The target is a cyclodeaminase/cyclohydrolase domain-containing protein from Marinilactibacillus.

Target sequence: MIEQSISAYLNQLQSKEGMPGGGSATAIIGAMSSALGHMISDIQKDKKNFKEYKNDLERITKETKKIRTRFEALSEEDAVAFEPVSKAYKLPKETDEQIRNRQEAIESGLKGATQPPLEMMKETLKLIDLYKELRRIDIKGSIVNDIAVGVLFAKTTLQSAYLNVLVNTDFIKNEQIKIELEGLGNAYLVQGETKADQIYADTKYYLVHKKWPALD

Starting binder sequence: SKPVPEMTIEEMAEYTFKLFMREVRPEMADAVSSGKADKATRKKYRRLFRAYRRVVLENMLILM

The predicted pose of the binder on its target:
């Protein structure tokens, strides 16, 4: 993605090769949300009527760039995350010791494959909190649409990454590990969806009424 | 639409665990909440909650 055109990436994504796939694409949507948040904060930090928020807006500008870079890295990490699982399934299974070693390798690989989508969810929570700050600054004009679009992309990333967690944990036999990973994803999901939905509702209200709803 | 409630991380862990278990283990969750779960089921539910809470605390304190 980083070193190629969007068209080239999409050609790969749509191909029968199956790489990159939906998990990598999830991170790219997260990167787009980060880029929108960056653009919004970068524009607003130089406006006279936001002088009292300049330090916050500069911080948001820097943090959204870090988050974008992390999503770009996560896209690459996710693309290869299942390889240890694939290799583990090919291990010998003729003796009791081999069966145990194979199962341990499979479970370890699945736990590892679950980490990129969980990390995408964690990064998305950070990003949603930054969008919450942007909402609270009472930004005006048509750029408010980009807050709404950015937070919808963040919610999409959050939800899609959670589904990628479930795809991996579905194969995990150790119930305690399964509950830990799925449960953490669920905790991220509940928190992020609640915040993102409120920000979206507020921005939609602004686009209709040309004023922000009361925070209370 | 209302703001996200202010919860301690431990309160949030318990709240989200209950929601999660109702979704993924509805029979166990129903039995525990109704007081009809036997001792073994209640013990398993608590064990799962402790494991879940540990992971949430370890991973979500950084966010809060």
């Amino acid at each position: 993605m980083i070193e190629q055109s969007i068209s080239a990436y999409l050609n790969q994504l749509q191909s029968k090769e199956g790489m990159p796939g939906g998990g990598s694409a999830t991170a790219i949507i997260g990167a787009m949300s980060s880029a929108l948040g960056h653009m919004i904060s970068d524009i607003q930090k130089d406006k006279k009527n936001f002088k009292e928020y300049k330090n916050d807006l500069e911080r948001i500008t820097k943090e959204t760039k870090k988050i974008r870079t992390r999503f770009e890295a996560l896209s690459e990490e996710d693309a290869v995350a299942f390889e240890p699982v694939s290799k583990a399934y090919k291990l010998p299974k003729e003796t009791d010791e081999q069966i145990r070693n194979r199962q341990e390798a499979i479970e370890s690989g699945l736990k590892g494959a679950t980490q990129p989508p969980l990390e995408m969810m964690k990064e998305t929570l950070k990003l949603i909190d930054l969008y919450k700050e942007l909402r609270r600054i009472d930004i005006k004009g048509s750029i408010v649409n980009d807050i709404a679009v950015g937070v919808l992309f963040a919610k999409t990333t959050l939800q899609s990454a959670y589904l990628n967690v479930l795809v991996n944990t579905d194969f995990i036999k150790n119930e305690q590990i399964k509950i830990e990973l799925e449960g953490l994803g669920n905790a991220y999901l509940v928190q992020g969806e609640t915040k993102a939905d409120q920000i979206y509702a507020d921005t939609k209200y602004y686009l209709v009424h040309k004023k922000w709803p009361a925070l209370d | 639409s209302k703001p996200v409630p202010e919860m301690t991380i431990e309160e949030m862990a318990e709240y989200t665990f209950k929601l999660f278990m109702r979704e993924v283990r509805p029979e166990m969750a129903d039995a525990v909440s109704s007081g009809k779960a036997d001792k073994a089921t209640r013990k398993k539910y608590r064990r799962l909650f402790r494991a879940y809470r540990r992971v949430v605390l370890e991973n979500m304190l950084i966010l809060m």

Every structure here is a computed model of the two proteins together, and every binding outcome is predicted from those models rather than measured.

## Trial 1: K44I

What happens when K44I replaces a lysine on the binder's third helix with a hydrophobic side chain?

Result: The predicted effect is neutral, and the starting sequence remains the working design. K44 forms a salt bridge with the target's E175, which isoleucine cannot do. That suggests the bridge is dispensable, although the mutant's model is too uncertain to show what I44 does instead.

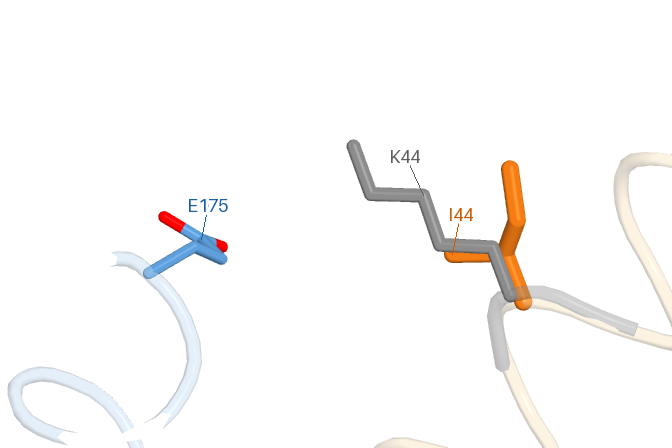
K44I beside the target's E175, with the old side chain in gray, the new one in orange and the target in blue. In every panel, a dashed line is a polar contact in that particular model; the description keeps to bonds found in a majority of the models.

## Trial 2: Y52R

Can arginine stand in for a tyrosine on the same helix, as Y52R?

Result: The mutant is a poorer predicted binder, so Y52 stays. The tyrosine lies against the target's G183, where the absence of a side chain leaves room for a flat ring. A flexible, charged arginine may cover that spot less well, but it cannot be placed reliably.

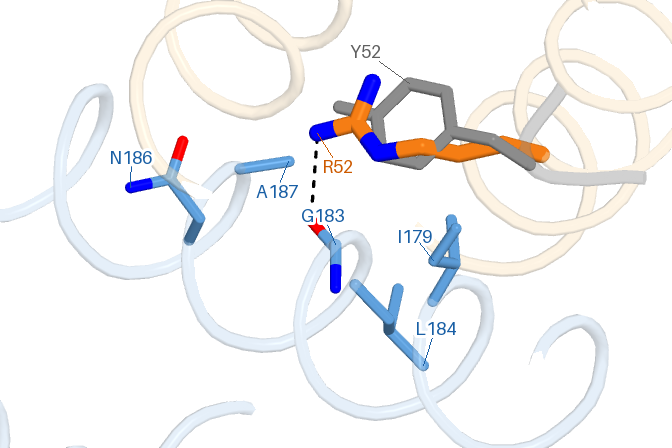
Y52R with target residues I179, G183, L184, N186 and A187.

## Trial 3: K44E

Does reversing a charge on the binder with K44E make a difference?

Result: Predicted binding is about the same, and the working design keeps K44. The salt bridge to the target's E175 disappears, and E44 finds no lasting partner. The binder's L48 also loses its contact with the target's I179. As with isoleucine, the inference is that this bridge contributes little.

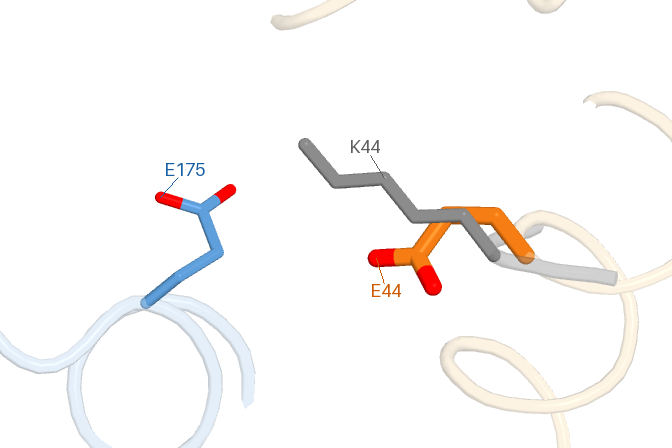
K44E near the target's E175.

## Trial 4: M12F

What does M12F do by putting an aromatic ring on the binder's first helix?

Result: The mutation is computed to be favorable and joins the working design. M12 only grazes the target's Q191, whereas F12 rests against A187, V190 and Q191. Elsewhere, the binder's M60 gains contact with the target's A187, while the binder's L48 eases off the target's I179. A broad, rigid ring probably covers this partly nonpolar patch better than a slender methionine.

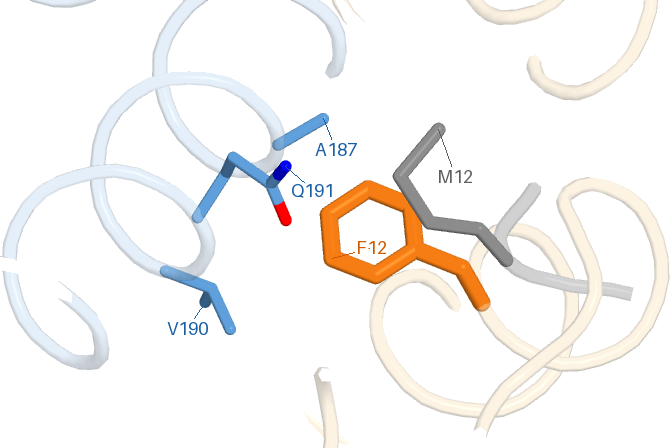
M12F with A187, V190 and Q191 of the target.

## Trial 5: V56W

How does the binder's third helix respond to V56W, which swaps valine for the largest side chain?

Result: The predicted effect is negative, and V56 is retained. Valine makes only glancing contact with the target's A187, but light contact need not mean spare room. Tryptophan may simply be too large here, though there is no dependable model of its position to confirm that.

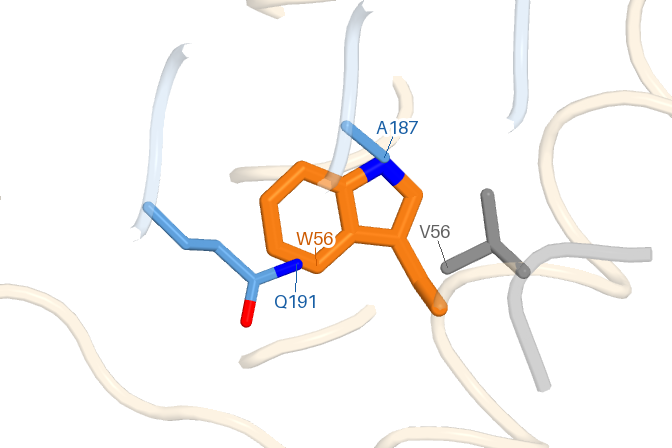
V56W alongside target residues A187 and Q191.

## Trial 6: N59M

What if N59M makes a polar position on the binder's third helix hydrophobic?

Result: This is computed to be unfavorable, so the working design keeps N59. The asparagine sits against the target's L184, a neighbor that would seem to suit methionine. The modeling leaves the placement of M59 unresolved, and the contacts do not explain the loss.

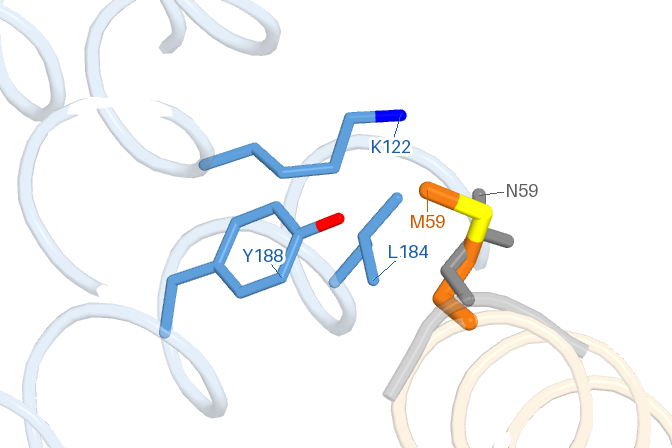
N59M with the target's K122, L184 and Y188.

## Trial 7: L48H

Does L48H, a change from leucine to a polar ring on the binder's third helix, shift the prediction?

Result: The predicted effect is roughly neutral, and L48 stays. In the working design, leucine just brushes the target's E175 and I179, while histidine settles more fully against I179. The closer contact may be offset by the cost of partly burying a polar group.

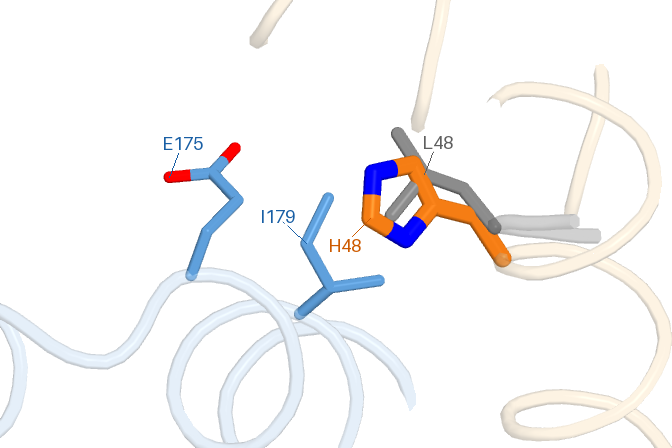
L48H next to target residues E175 and I179.

## Trial 8: A51Y

What follows when A51Y turns a small alanine on the binder's third helix into tyrosine?

Result: The mutant is a better predicted binder and becomes the working design. A51 touches the target's Q176 and E180, while Y51 leans on Q176 alone, so the more telling changes may lie nearby. The binder's L48 now meets the target's E175 and I179, and the binder's Y52 gains a hydrogen bond to the target's N186. Farther along, the binder's L63 loses the target's L125. The larger side chain seems to adjust how the whole helix sits.

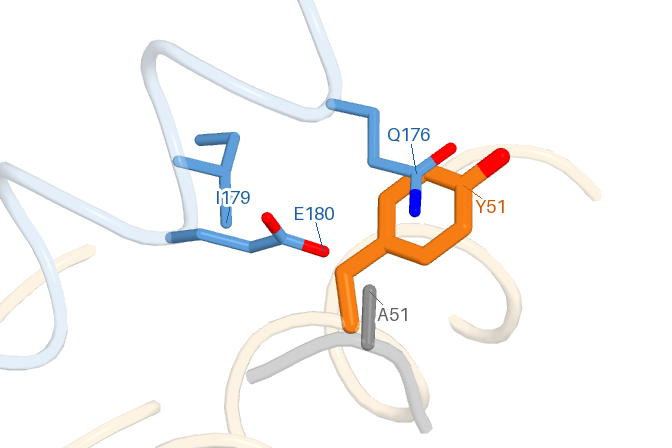
A51Y with the target's Q176, I179 and E180.

## Trial 9: F20Y

Does adding a single hydroxyl to the binder's first helix, through F20Y, matter?

Result: The predicted effect is positive, and Y20 is carried forward. F20 lies across the target's I179, E182, G183 and N186. Tyrosine gives up G183, keeps the rest and adds a hydrogen bond to E182, while the binder's Y52 picks up contact with the target's I179. The likely benefit is that the ring still covers the surface while its hydroxyl finds a polar partner.

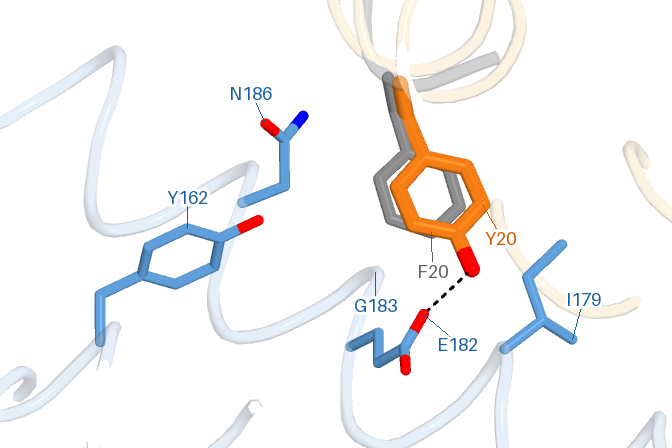
F20Y among target residues Y162, I179, E182, G183 and N186.

## Trial 10: Y51I

What happens when Y51I trades the binder's ring at this position for a branched side chain?

Result: The mutation is computed to be about neutral, so Y51 remains. In the current working design, tyrosine contacts the target's Q176 and I179. Isoleucine reaches both, as well as E180. Hydrophobic bulk therefore appears to be enough here, with or without a ring.

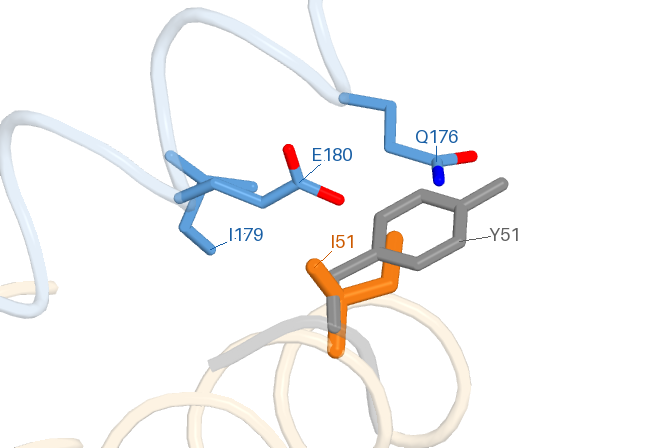
Y51I with Q176, I179 and E180 of the target.

## Trial 11: Y52F

Does removing a single hydroxyl from the binder's third helix, through Y52F, matter?

Result: The mutant is a far poorer predicted binder, and Y52 is kept. Phenylalanine preserves the ring's contacts with the target's I179 and G183 but cannot hydrogen bond to N186. The backbone hydrogen bond between the binder's T16 and that same asparagine also disappears. The hydroxyl thus seems to support a polar arrangement that ties the first and third helices to the target.

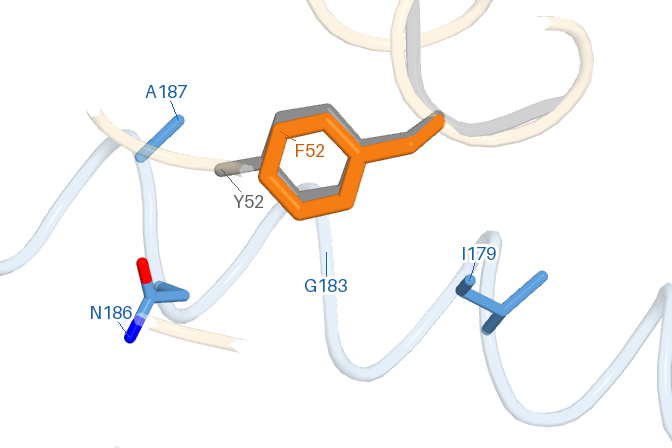
Y52F beside the target's I179, G183, N186 and A187.

## Trial 12: V55L

How does the binder fare when V55L adds one carbon to a side chain on its third helix?

Result: The predicted effect is strongly negative, so V55 stays. Valine fits against the target's E180 and L184, whereas leucine holds on to E180 only. The binder's T16 and Y20 gain contact with the target's A187 and G183, respectively, but the binder's Y52 loses its hydrogen bond to the target's N186. The longer side chain plausibly nudges the helices out of alignment, breaking the same bond that Y52F removes.

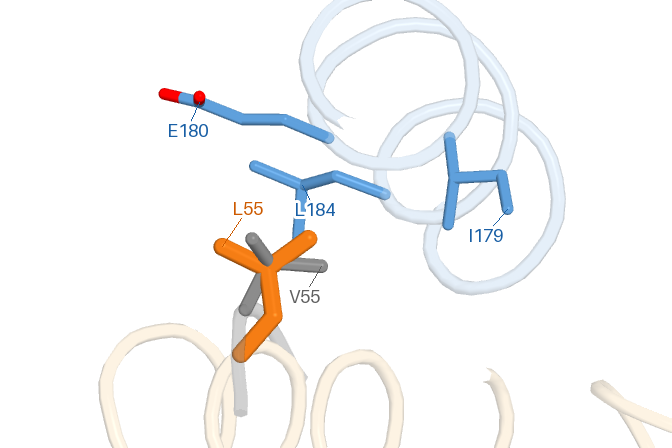
V55L with target residues I179, E180 and L184.

## Trial 13: K44R

What about K44R, which keeps the binder's positive charge but spreads it over a broader group?

Result: Predicted binding is essentially unchanged, and the working design retains K44. Arginine makes the same salt bridge to the target's E175 as lysine. With positive, negative and nonpolar side chains all faring alike, this position looks tolerant.

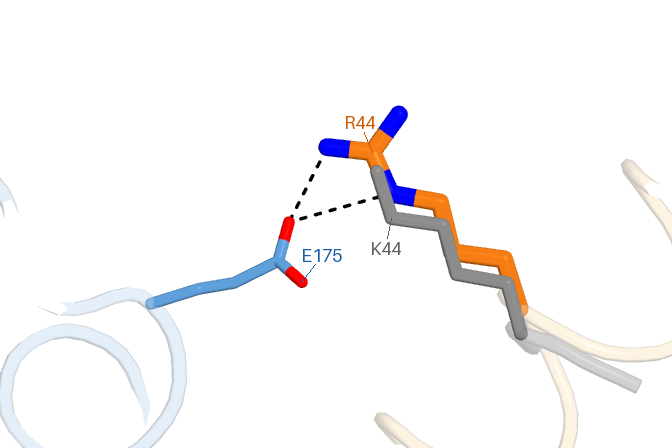
K44R and the target's E175.

## Trial 14: F12I

Can another hydrophobic residue take over from the binder's F12, as in F12I?

Result: The mutation is computed to be unfavorable and is set aside. F12 presses against the target's A187 and Q191, while isoleucine merely skims Q191. The binder's V4, T16 and L19 gain contacts with the target's Q191, A187 and V190, respectively, but these apparently do not compensate. Since methionine also trails phenylalanine, the ring's size and shape probably matter beyond its hydrophobicity.

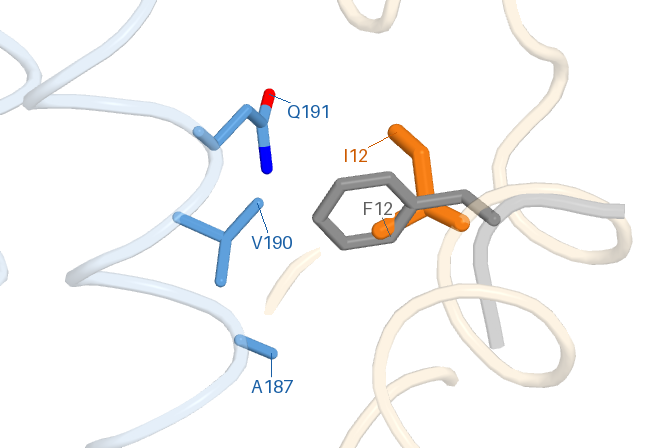
F12I near the target's A187, V190 and Q191.

## Trial 15: Y51K

What does a positive charge do on the binder's third helix when Y51K introduces it?

Result: The mutant is a poorer predicted binder, and Y51 stays. Lysine keeps contact with the target's Q176 and even hydrogen bonds to it, but loses tyrosine's contact with I179. Isoleucine keeps that contact and matches tyrosine, which suggests that nonpolar coverage is worth more here than the added hydrogen bond.

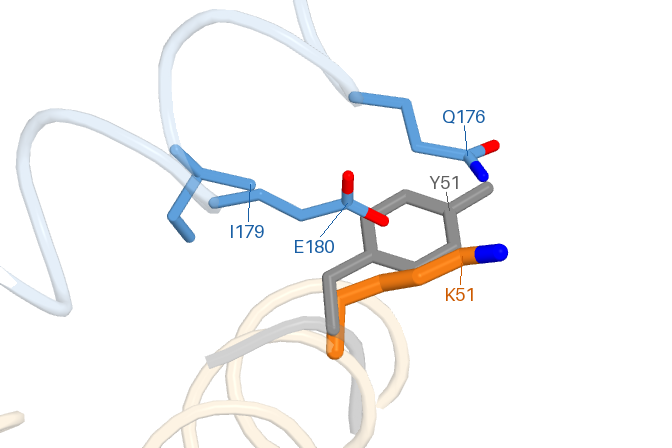
Y51K alongside target residues Q176, I179 and E180.

## Trial 16: L63F

How does L63F, a change from leucine to phenylalanine near the binder's C-terminus, play out?

Result: The predicted effect is positive, and F63 enters the working design. By this stage, L63 rests only on the target's Y188. Phenylalanine keeps that contact and reaches the target's K122, L125 and K126, while its backbone hydrogen bonds to Q191 and K195. Lysines have long hydrocarbon stems, so this site is more nonpolar than its charges imply. The ring probably fills it and steadies the end of the helix.

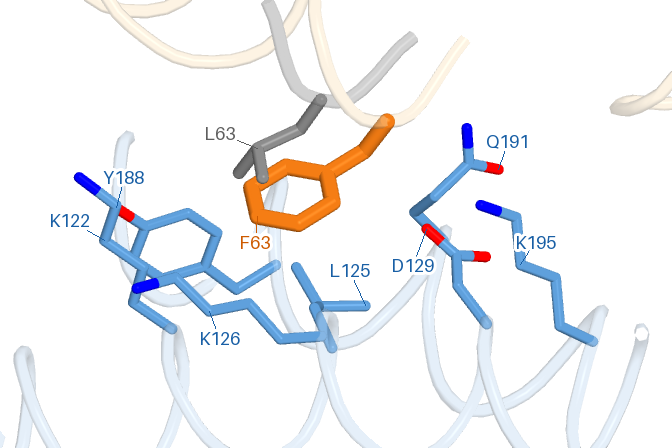
L63F among the target's K122, L125, K126, D129, Y188, Q191 and K195.

## Trial 17: Y51I alongside F63

Does Y51I behave differently now that the binder carries F63?

Result: The mutation is again computed to be about neutral, and Y51 is retained. Isoleucine keeps the contacts with the target's Q176 and I179 and adds E180, and this time the binder's L48 also gains the target's E175. Extra contacts alone do not guarantee a better prediction.

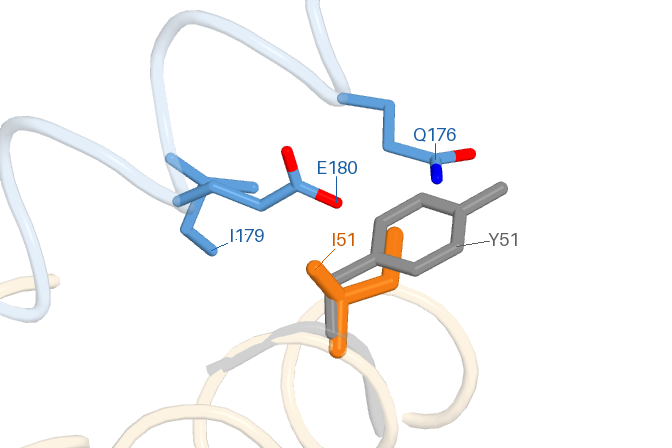
Y51I next to the target's Q176, I179 and E180.

## Trial 18: F63Q

What happens when F63Q puts a polar amide in place of the binder's ring?

Result: The mutation is computed to be strongly unfavorable, so F63 stays. Glutamine loses the packing against the target's K122, L125, K126 and Y188, and the backbone hydrogen bonds to Q191 and K195 fade to faint contact. Glutamine has the same backbone atoms, so the ring is probably what holds them in position.

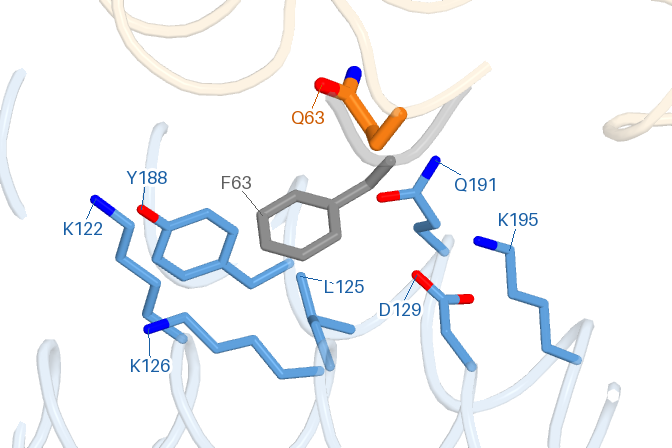
F63Q with target residues K122, L125, K126, D129, Y188, Q191 and K195.

## What this target wants

The best design in the series combines M12F, F20Y, A51Y and L63F. It is a far better predicted binder than the starting sequence, and its interface is modeled with confidence.

Final binder sequence: SKPVPEMTIEEFAEYTFKLYMREVRPEMADAVSSGKADKATRKKYRRLFRYYRRVVLENMLIFM

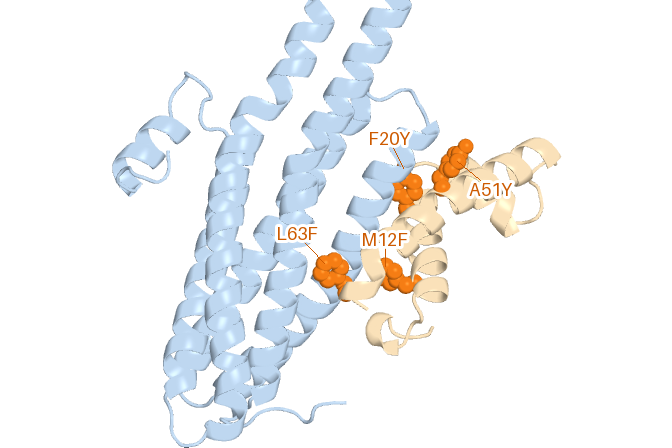
The whole final complex, with the target in pale blue, the binder in pale orange and the side chains that differ from the start as orange spheres.

The predictions favor a binder that lays aromatic rings along the target's helical surface from E175 to K195. Phenylalanine is the best residue tried at binder position 12, against the target's A187 and Q191. It also leads at position 63, where it bridges the target's Y188 and the neighboring K122, L125 and K126.

Tyrosine is favored where a polar partner lies within reach. The binder's Y20 hydrogen bonds to the target's E182, and its Y52 to the target's N186, which also shares a backbone hydrogen bond with the binder's T16. Both mutations seen to break the Y52 bond bring large predicted losses.

Elsewhere on the binder, position 51 favors a bulky, uncharged side chain, with tyrosine and isoleucine about equal. Position 55 favors compact valine over leucine, and V56 and N59 are best left alone on the limited evidence available. Position 44 accepts every substitution tried, and position 48 takes histidine as readily as leucine.

The predictions argue against extra bulk at binder positions 55 and 56, methionine at 59, a positive charge at 51 or 52, and giving up the ring at 12 or 63. The heaviest predicted costs come from removing the hydroxyl of Y52, lengthening V55 and replacing F63 with polar glutamine.